A phenylalanine juts from a helix of the target, a bacterial polymerase beta nucleotidyltransferase domain-containing protein, in a site mixing greasy and charged side chains. Facing it is an 87-residue minibinder. All structures and binding effects here are computed, not measured, and may be mistaken.

Target: MSPELLESIVKRIVDGYNPDKIILFGSYAYGTPTEDSDLDLFIVKDDNRKSMDRFCEVMKILRDVKGVSIEPLVFTNEELKKRVGLEDDFILEIMNRGKVMCERSPGALHPG

Starting binder: MSFKGKSLSKGELETLRDKFYYQMSSQMGDYVAEYLEKGDKEMLEIMAEAMGKYVYEDNIPDAIAILEKYADNEDVREVIEELKKRQ

The predicted pose of the binder on its target:
Amino acid sequence: MSPELLESIVKRIVDGYNPDKIILFGSYAYGTPTEDSDLDLFIVKDDNRKSMDRFCEVMKILRDVKGVSIEPLVFTNEELKKRVGLEDDFILEIMNRGKVMCERSPGALHPG
Amino acid sequence: MSFKGKSLSKGELETLRDKFYYQMSSQMGDYVAEYLEKGDKEMLEIMAEAMGKYVYEDNIPDAIAILEKYADNEDVREVIEELKKRQ
């Protein structure tokens, strides 16, 4: 996957969903991606819809993107804090090793 | 800033990611029904595609049974046929 395609995907999510943070994880962030590798995106937004509705909203924005299979996870800051507090190994790996692709200005939403 | 936790191999990360989505799949049938009733064809198609991708192998018969209730939709029929090929 080209850097230009990755940048365009991030821009689509920013423009269409306006998230607080986008984190790239998995093969494209810290592995050796292949042409068959999924693009793993962890997205944080204080959006009061149910988890599945947030997933579908992002998938709607990305539905016509060609050349890569995109797998978004969409959490609120509250959900993220809860998983971190429970020491969820999956979430901690994303937070420790993921590449921040987009982040809004800090403030009350700053993780820390 | 770092969080306490263990380093995961590529295989462990992929397994946990897949398990996360498979847990979501147990609820996807209710969302398919909801979106169909609302007439939200785009969300119905998105959810049916997610079911086809993420349903756990042991749950394929149950996923097919749910989706067949909505087989009037062509995109739902395509997902049903794909799931049948995986059995």

Every edit is to the binder, and the starting design serves as the current lead until a variant outranks it.

## Trial 1

Problem: Binder Leu8 touches target Asp89 and Glu93, Tyr21 lies against target Glu71, Pro72 and Leu73, and Met28 meets target Met52. What do p.Leu8Ile, p.Tyr21Thr and p.Met28Glu do?

Solution: Predicted affinity is lower, and no reliable pose emerges. Placing a charge against greasy target Met52 may be costly, but the edits cannot be separated.

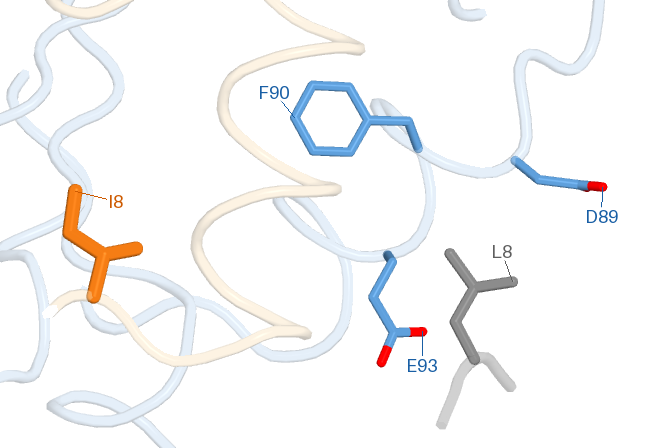
The edit p.Leu8Ile, overlaid on the earlier pose near target Asp89, Phe90 and Glu93, with the old side chain gray, the new orange and target residues blue. In every panel, a dashed line is a polar contact in that particular model; the description keeps to bonds found in a majority of the models.

## Trial 2

Problem: Binder Met43, in helix 2, rests on target Cys56. How does p.Met43Ser fare?

Solution: Predicted affinity increases, and this becomes the current lead. Serine still touches Cys56 and hydrogen-bonds to target Lys60, which also gains a salt bridge with binder Asp40. A small polar residue probably makes room for the lysine while helping to hold it.

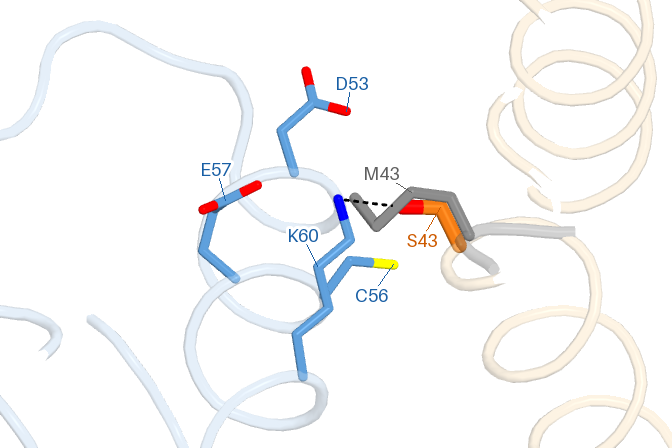
The edit p.Met43Ser beside target Cys56 and Lys60.

## Trial 3

Problem: Binder Ser43 bonds to target Lys60, Glu45 pairs with target Arg63, and Gly29 has no steady contact. What follows from p.Gly29Val, p.Ser43Pro and p.Glu45Gly?

Solution: The variant ranks far lower and cannot be placed reliably. Proline and glycine both tend to destabilize helices, so helix 2 may suffer.

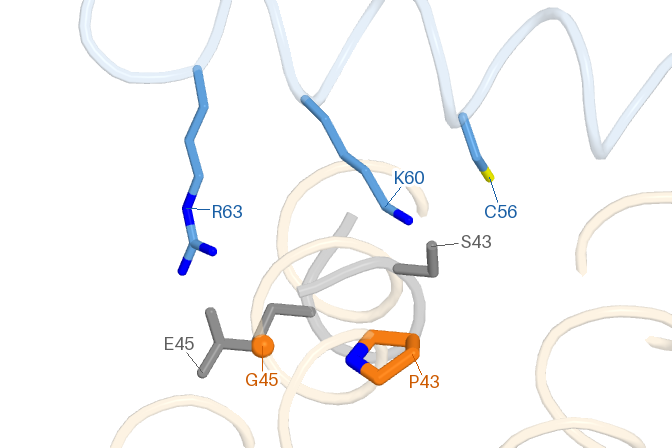
The edits p.Ser43Pro and p.Glu45Gly near target Cys56, Lys60 and Arg63.

## Trial 4

Problem: Binder Glu42 lies against target Lys60. What if p.Glu42Lys reverses its charge?

Solution: Predicted affinity decreases. The lysine only grazes target Lys60 and Arg63, and binder Glu49 loses its salt bridge to Arg63. This positive patch probably repels another positive charge.

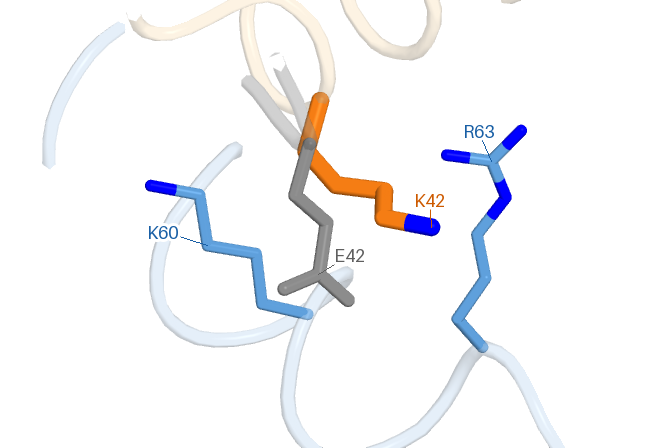
The edit p.Glu42Lys beside target Lys60 and Arg63.

## Trial 5

Problem: Binder Lys4 brushes target Leu92 and Asn96, Phe20 covers target Leu73 and Phe75, and Glu42 meets target Lys60. Where do p.Lys4Phe, p.Phe20Val and p.Glu42Ile lead?

Solution: The design ranks lower. Phe4 finds no steady partner, Val20 touches target Leu73 and Phe90 but not Phe75, and Ile42 lies against target Lys60 and Arg63. Losing either the ring or the acid could be responsible.

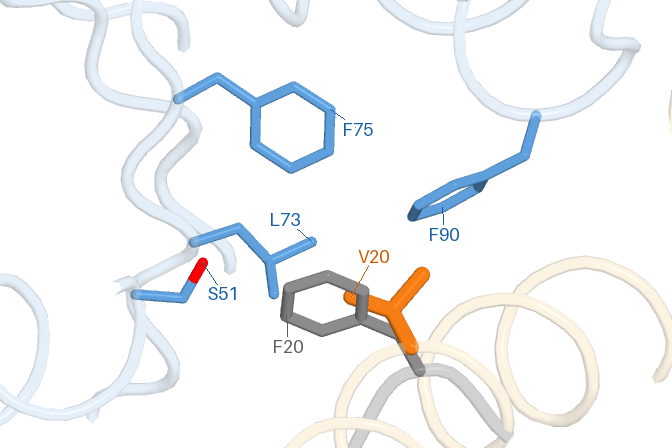
The edit p.Phe20Val near target Leu73, Phe75 and Phe90.

## Trial 6

Problem: Binder Tyr54 leans on target Glu71, a strand residue, and hydrogen-bonds to it. Can glutamine stand in, through p.Tyr54Gln?

Solution: Predicted affinity is far lower, with no dependable pose. Glutamine can also donate hydrogen bonds, so the ring's reach and broad surface probably matter.

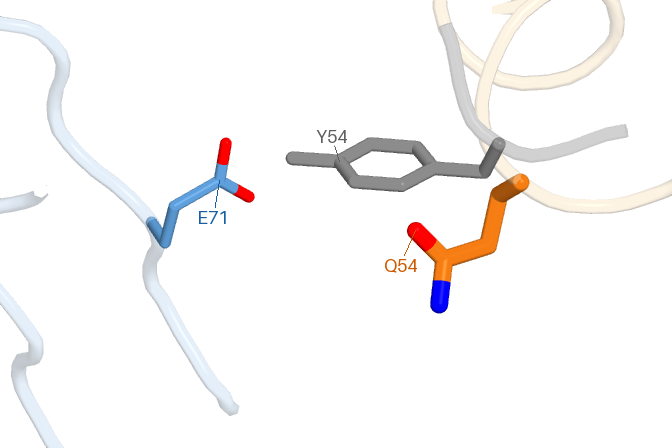
The edit p.Tyr54Gln beside target Glu71.

## Trial 7

Problem: Binder Met1, in the opening loop, has no lasting target contact. What does p.Met1Gln do?

Solution: The variant ranks far lower, and its placement is uncertain. The contacts do not explain this.

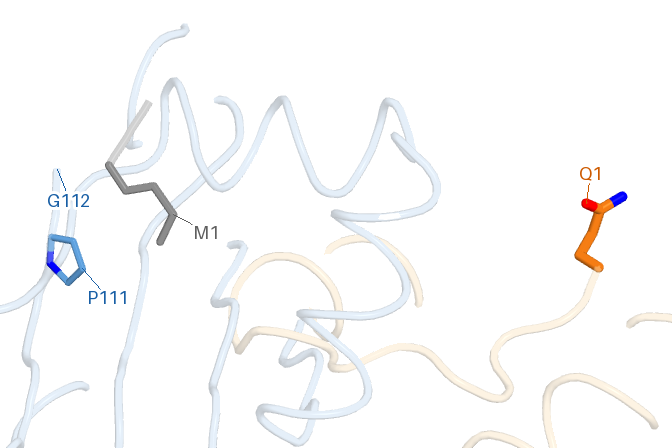
The edit p.Met1Gln, overlaid on the earlier pose, with target Pro111 and Gly112.

## Trial 8

Problem: Binder Met24 touches target Met52, Glu42 meets target Lys60, and Glu49 pairs with target Arg63. What comes of p.Met24Tyr, p.Glu42Gln and p.Glu49Gln?

Solution: Predicted affinity decreases sharply, and no convincing complex is modelled. Tyrosine may crowd Met52, or removing the acids may weaken attraction to the positive patch.

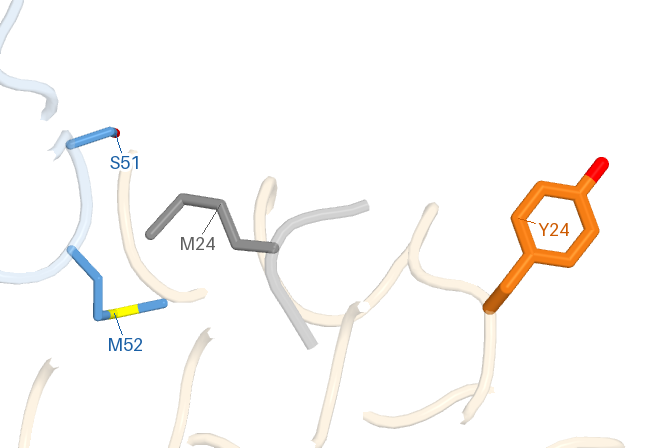
The edit p.Met24Tyr, overlaid on the earlier pose near target Ser51 and Met52.

## Trial 9

Problem: In helix 1, binder Leu13 touches target Phe25, Tyr30 and Phe90, while Gly11 and Val32 lack steady contacts. How do p.Gly11Glu, p.Leu13Phe and p.Val32Leu fare?

Solution: Predicted affinity is higher, and all three edits are kept. Phe13 sits against target Phe90 and Glu93, and binder Phe20 also reaches Phe90. Aromatic packing may help, but so may Glu11 and Leu32, which make no steady contact yet suit a helix better than their predecessors.

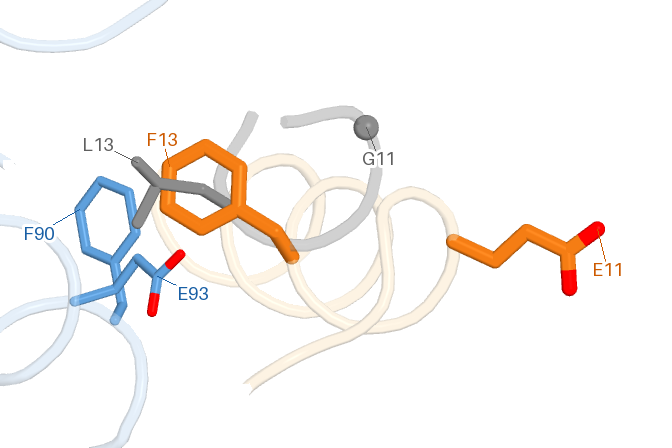
The edits p.Leu13Phe and p.Gly11Glu, with the old binder overlaid on the new pose and target Phe90 and Glu93 drawn.

## Trial 10

Problem: Binder Glu45 pairs with target Arg63, Lys53 bonds to target Asp38 and Ser69, and Asn73 has no steady partner. What happens with p.Glu45Ser, p.Lys53Arg and p.Asn73Asp?

Solution: This set ranks higher and becomes the current lead. Arg53 keeps the Ser69 hydrogen bond and pairs with target Glu71, Ser45 only skims Arg63, and Asp73 stays clear. Arginine's broad charged tip may suit the strand, though its share of the gain is unknown.

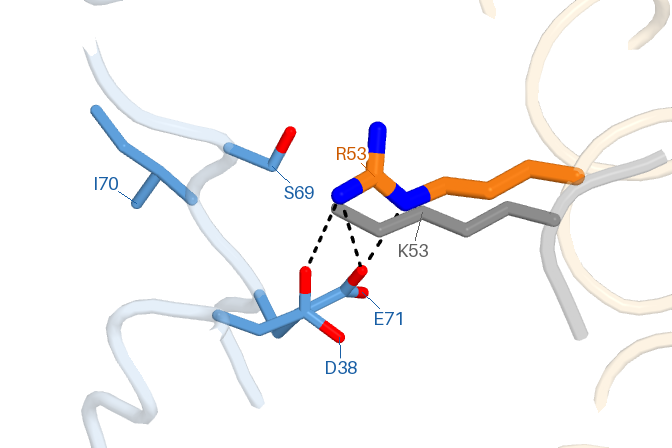
The edit p.Lys53Arg near target Asp38, Ser69, Ile70 and Glu71.

## Trial 11

Problem: Binder Tyr31 lies across target Lys50, Met52 and Asp53. What does p.Tyr31Arg change?

Solution: Predicted affinity is about the same, so tyrosine stays. Arginine touches Lys50 and Met52 and forms a salt bridge with Asp53, but repulsion from Lys50 may cancel the benefit.

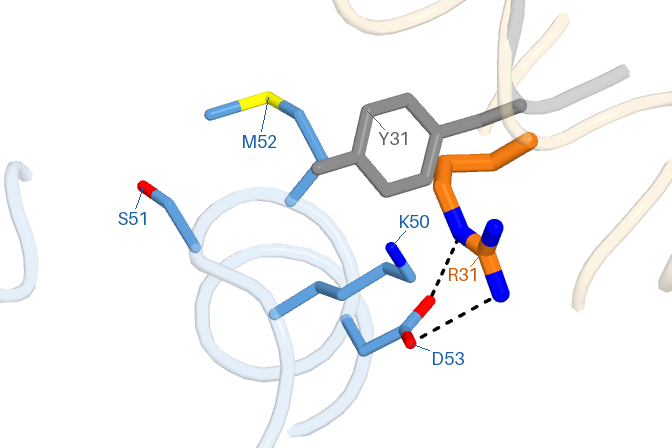
The edit p.Tyr31Arg beside target Lys50, Met52 and Asp53.

## Trial 12

Problem: Binder Ser43 touches target Cys56 and bonds to target Lys60. With other edits now in place, what does the reversal p.Ser43Met do?

Solution: Predicted affinity is much lower. Methionine keeps the Cys56 contact, but Lys60 loses both the hydrogen bond and its salt bridge with binder Asp40. This supports the reading of trial 2.

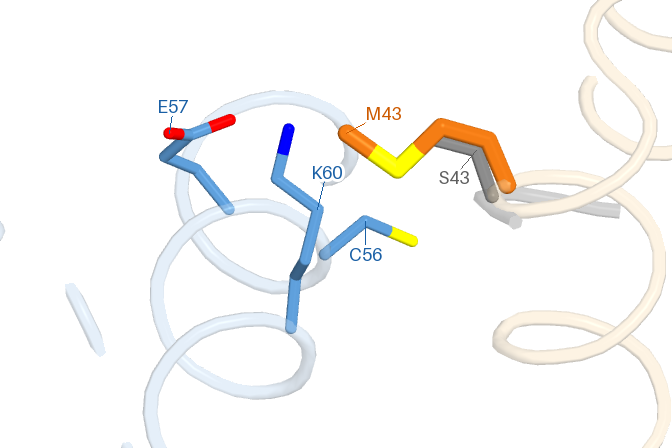
The edit p.Ser43Met beside target Cys56 and Lys60.

## Trial 13

Problem: Binder Tyr21 touches target Leu73, Tyr35 bonds to target Asp53 and rests on Cys56, and Glu42 meets target Lys60. How do p.Tyr21Phe, p.Tyr35Lys and p.Glu42Asp fare?

Solution: The variant ranks far lower, without a trustworthy pose. Losing Tyr35's ring and hydroxyl is a plausible cause, though either milder edit could contribute.

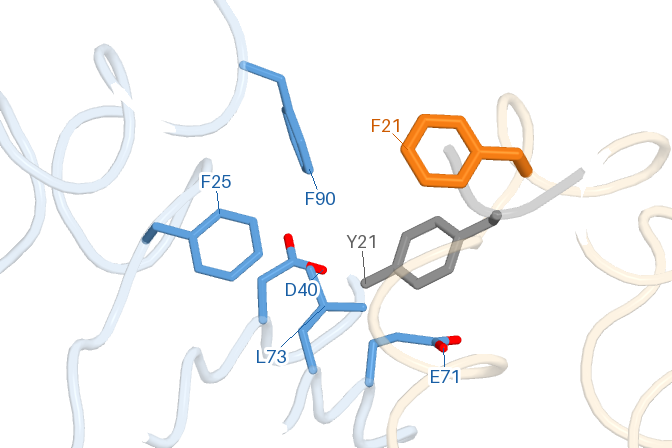
The edit p.Tyr21Phe, overlaid on the earlier pose near target Glu71, Leu73 and Phe90.

## Trial 14

Problem: Binder Arg17 forms a salt bridge with target Asp40 and lies against target Phe90. What follows from p.Arg17Gln?

Solution: Predicted affinity increases, and glutamine joins the current lead. It hydrogen-bonds to target Asp40 and still touches Phe90. Beside that ring, a neutral amide may be easier to shield from water than a charge.

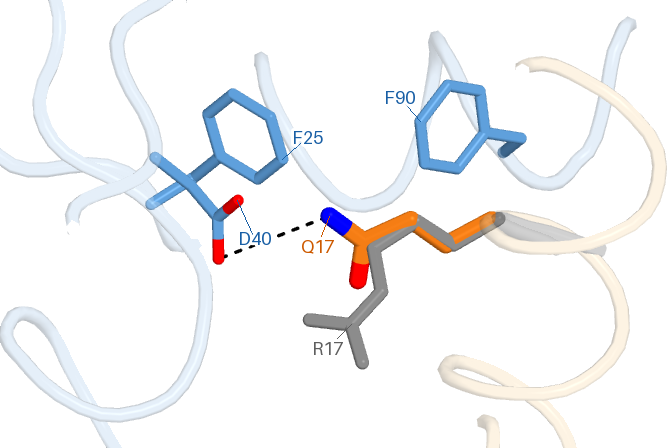
The edit p.Arg17Gln among target Phe25, Asp40 and Phe90.

## Trial 15

Problem: Binder Gln17 bonds to target Asp40, Tyr35 bonds to target Asp53, and Asp75 grazes target Arg63. What do p.Gln17Val, p.Tyr35Trp and p.Asp75Tyr do?

Solution: Predicted affinity decreases steeply, leaving the pose unresolved. Valine's side chain cannot hydrogen-bond and tryptophan lacks the hydroxyl, so both target aspartates may lose partners. No single edit can be blamed.

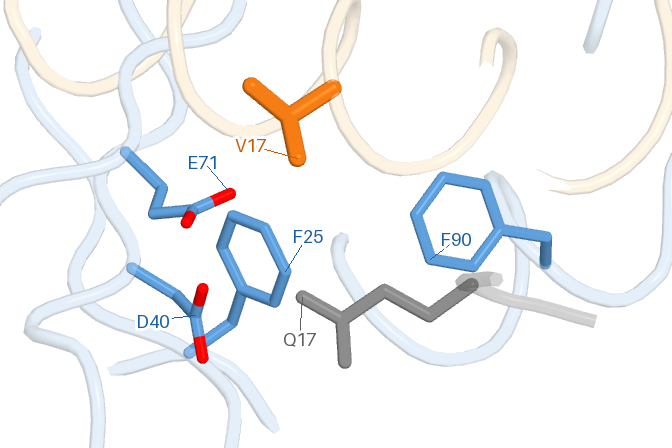
The edit p.Gln17Val, overlaid on the earlier pose near target Asp40 and Phe90.

## Trial 16

Problem: Binder Lys4 brushes target Leu92, and Tyr21 rests on target Leu73. What comes of p.Lys4Gln and p.Tyr21Arg?

Solution: The pair ranks higher and is carried forward. Gln4 has no steady contact, while Arg21 forms a salt bridge with target Glu71. Binder Arg53 now bonds to the backbone of target Ile70, and binder Met28 and Met47 reach target Phe55. The new charge pair is a likely contributor, though it is not tested alone.

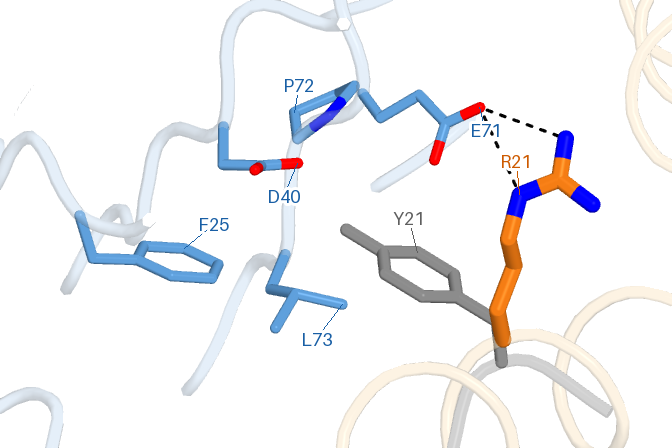
The edit p.Tyr21Arg near target Asp40, Glu71 and Leu73.

## Trial 17

Problem: Binder Met47 nestles against target Met52, Phe55 and Cys56. How does p.Met47Tyr fare?

Solution: The design ranks far lower. Tyrosine keeps Met52 and Cys56 but misses Phe55, as binder Met28 now does too, and binder Met24 leaves target Leu73. The rigid ring probably disturbs packing that flexible methionine accommodates.

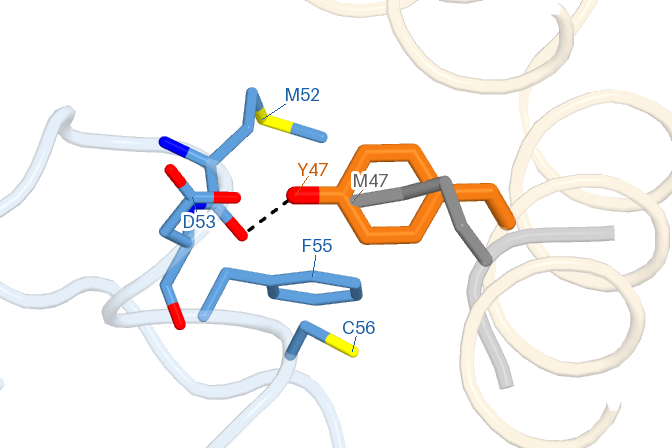
The edit p.Met47Tyr beside target Met52, Phe55 and Cys56.

## What the target favors

The best design is that of trial 16, which also carries the edits of trials 2, 9, 10 and 14. It ranks far higher than the start, with a confidently modelled interface.

Final binder: MSFQGKSLSKEEFETLQDKFRYQMSSQMGDYLAEYLEKGDKESLSIMAEAMGRYVYEDNIPDAIAILEKYADDEDVREVIEELKKRQ

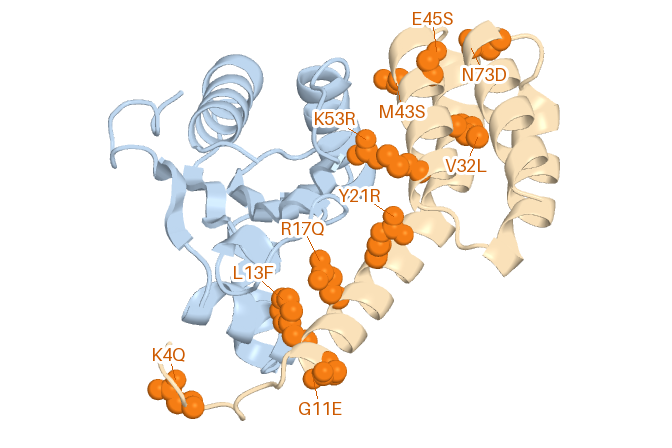
The final complex, target pale blue and binder pale orange, with side chains that differ from the start as orange spheres.

The predictions favor a hydrophobic center. Binder Met24, Met28 and Met47 cover target Met52 and Phe55, while binder Phe13, Leu16 and Phe20 surround target Phe90. Single edits support flexible methionine at binder position 47 and tyrosine at 54, against target Phe55 and Glu71.

Around that center, they favor matched polar partners: binder Gln17 for target Asp40, small Ser43 for target Lys60, and acids at 42 and 49 near target Lys60 and Arg63. Support for arginines at binder positions 21 and 53, facing the Glu71 strand, and for Tyr35, facing target Asp53, comes from combined edits. Binder position 31 accepts tyrosine or arginine.

The predictions argue against lysine at binder position 42, methionine at 43, tyrosine at 47, glutamine at 54 and, less certainly, helix breakers in helix 2.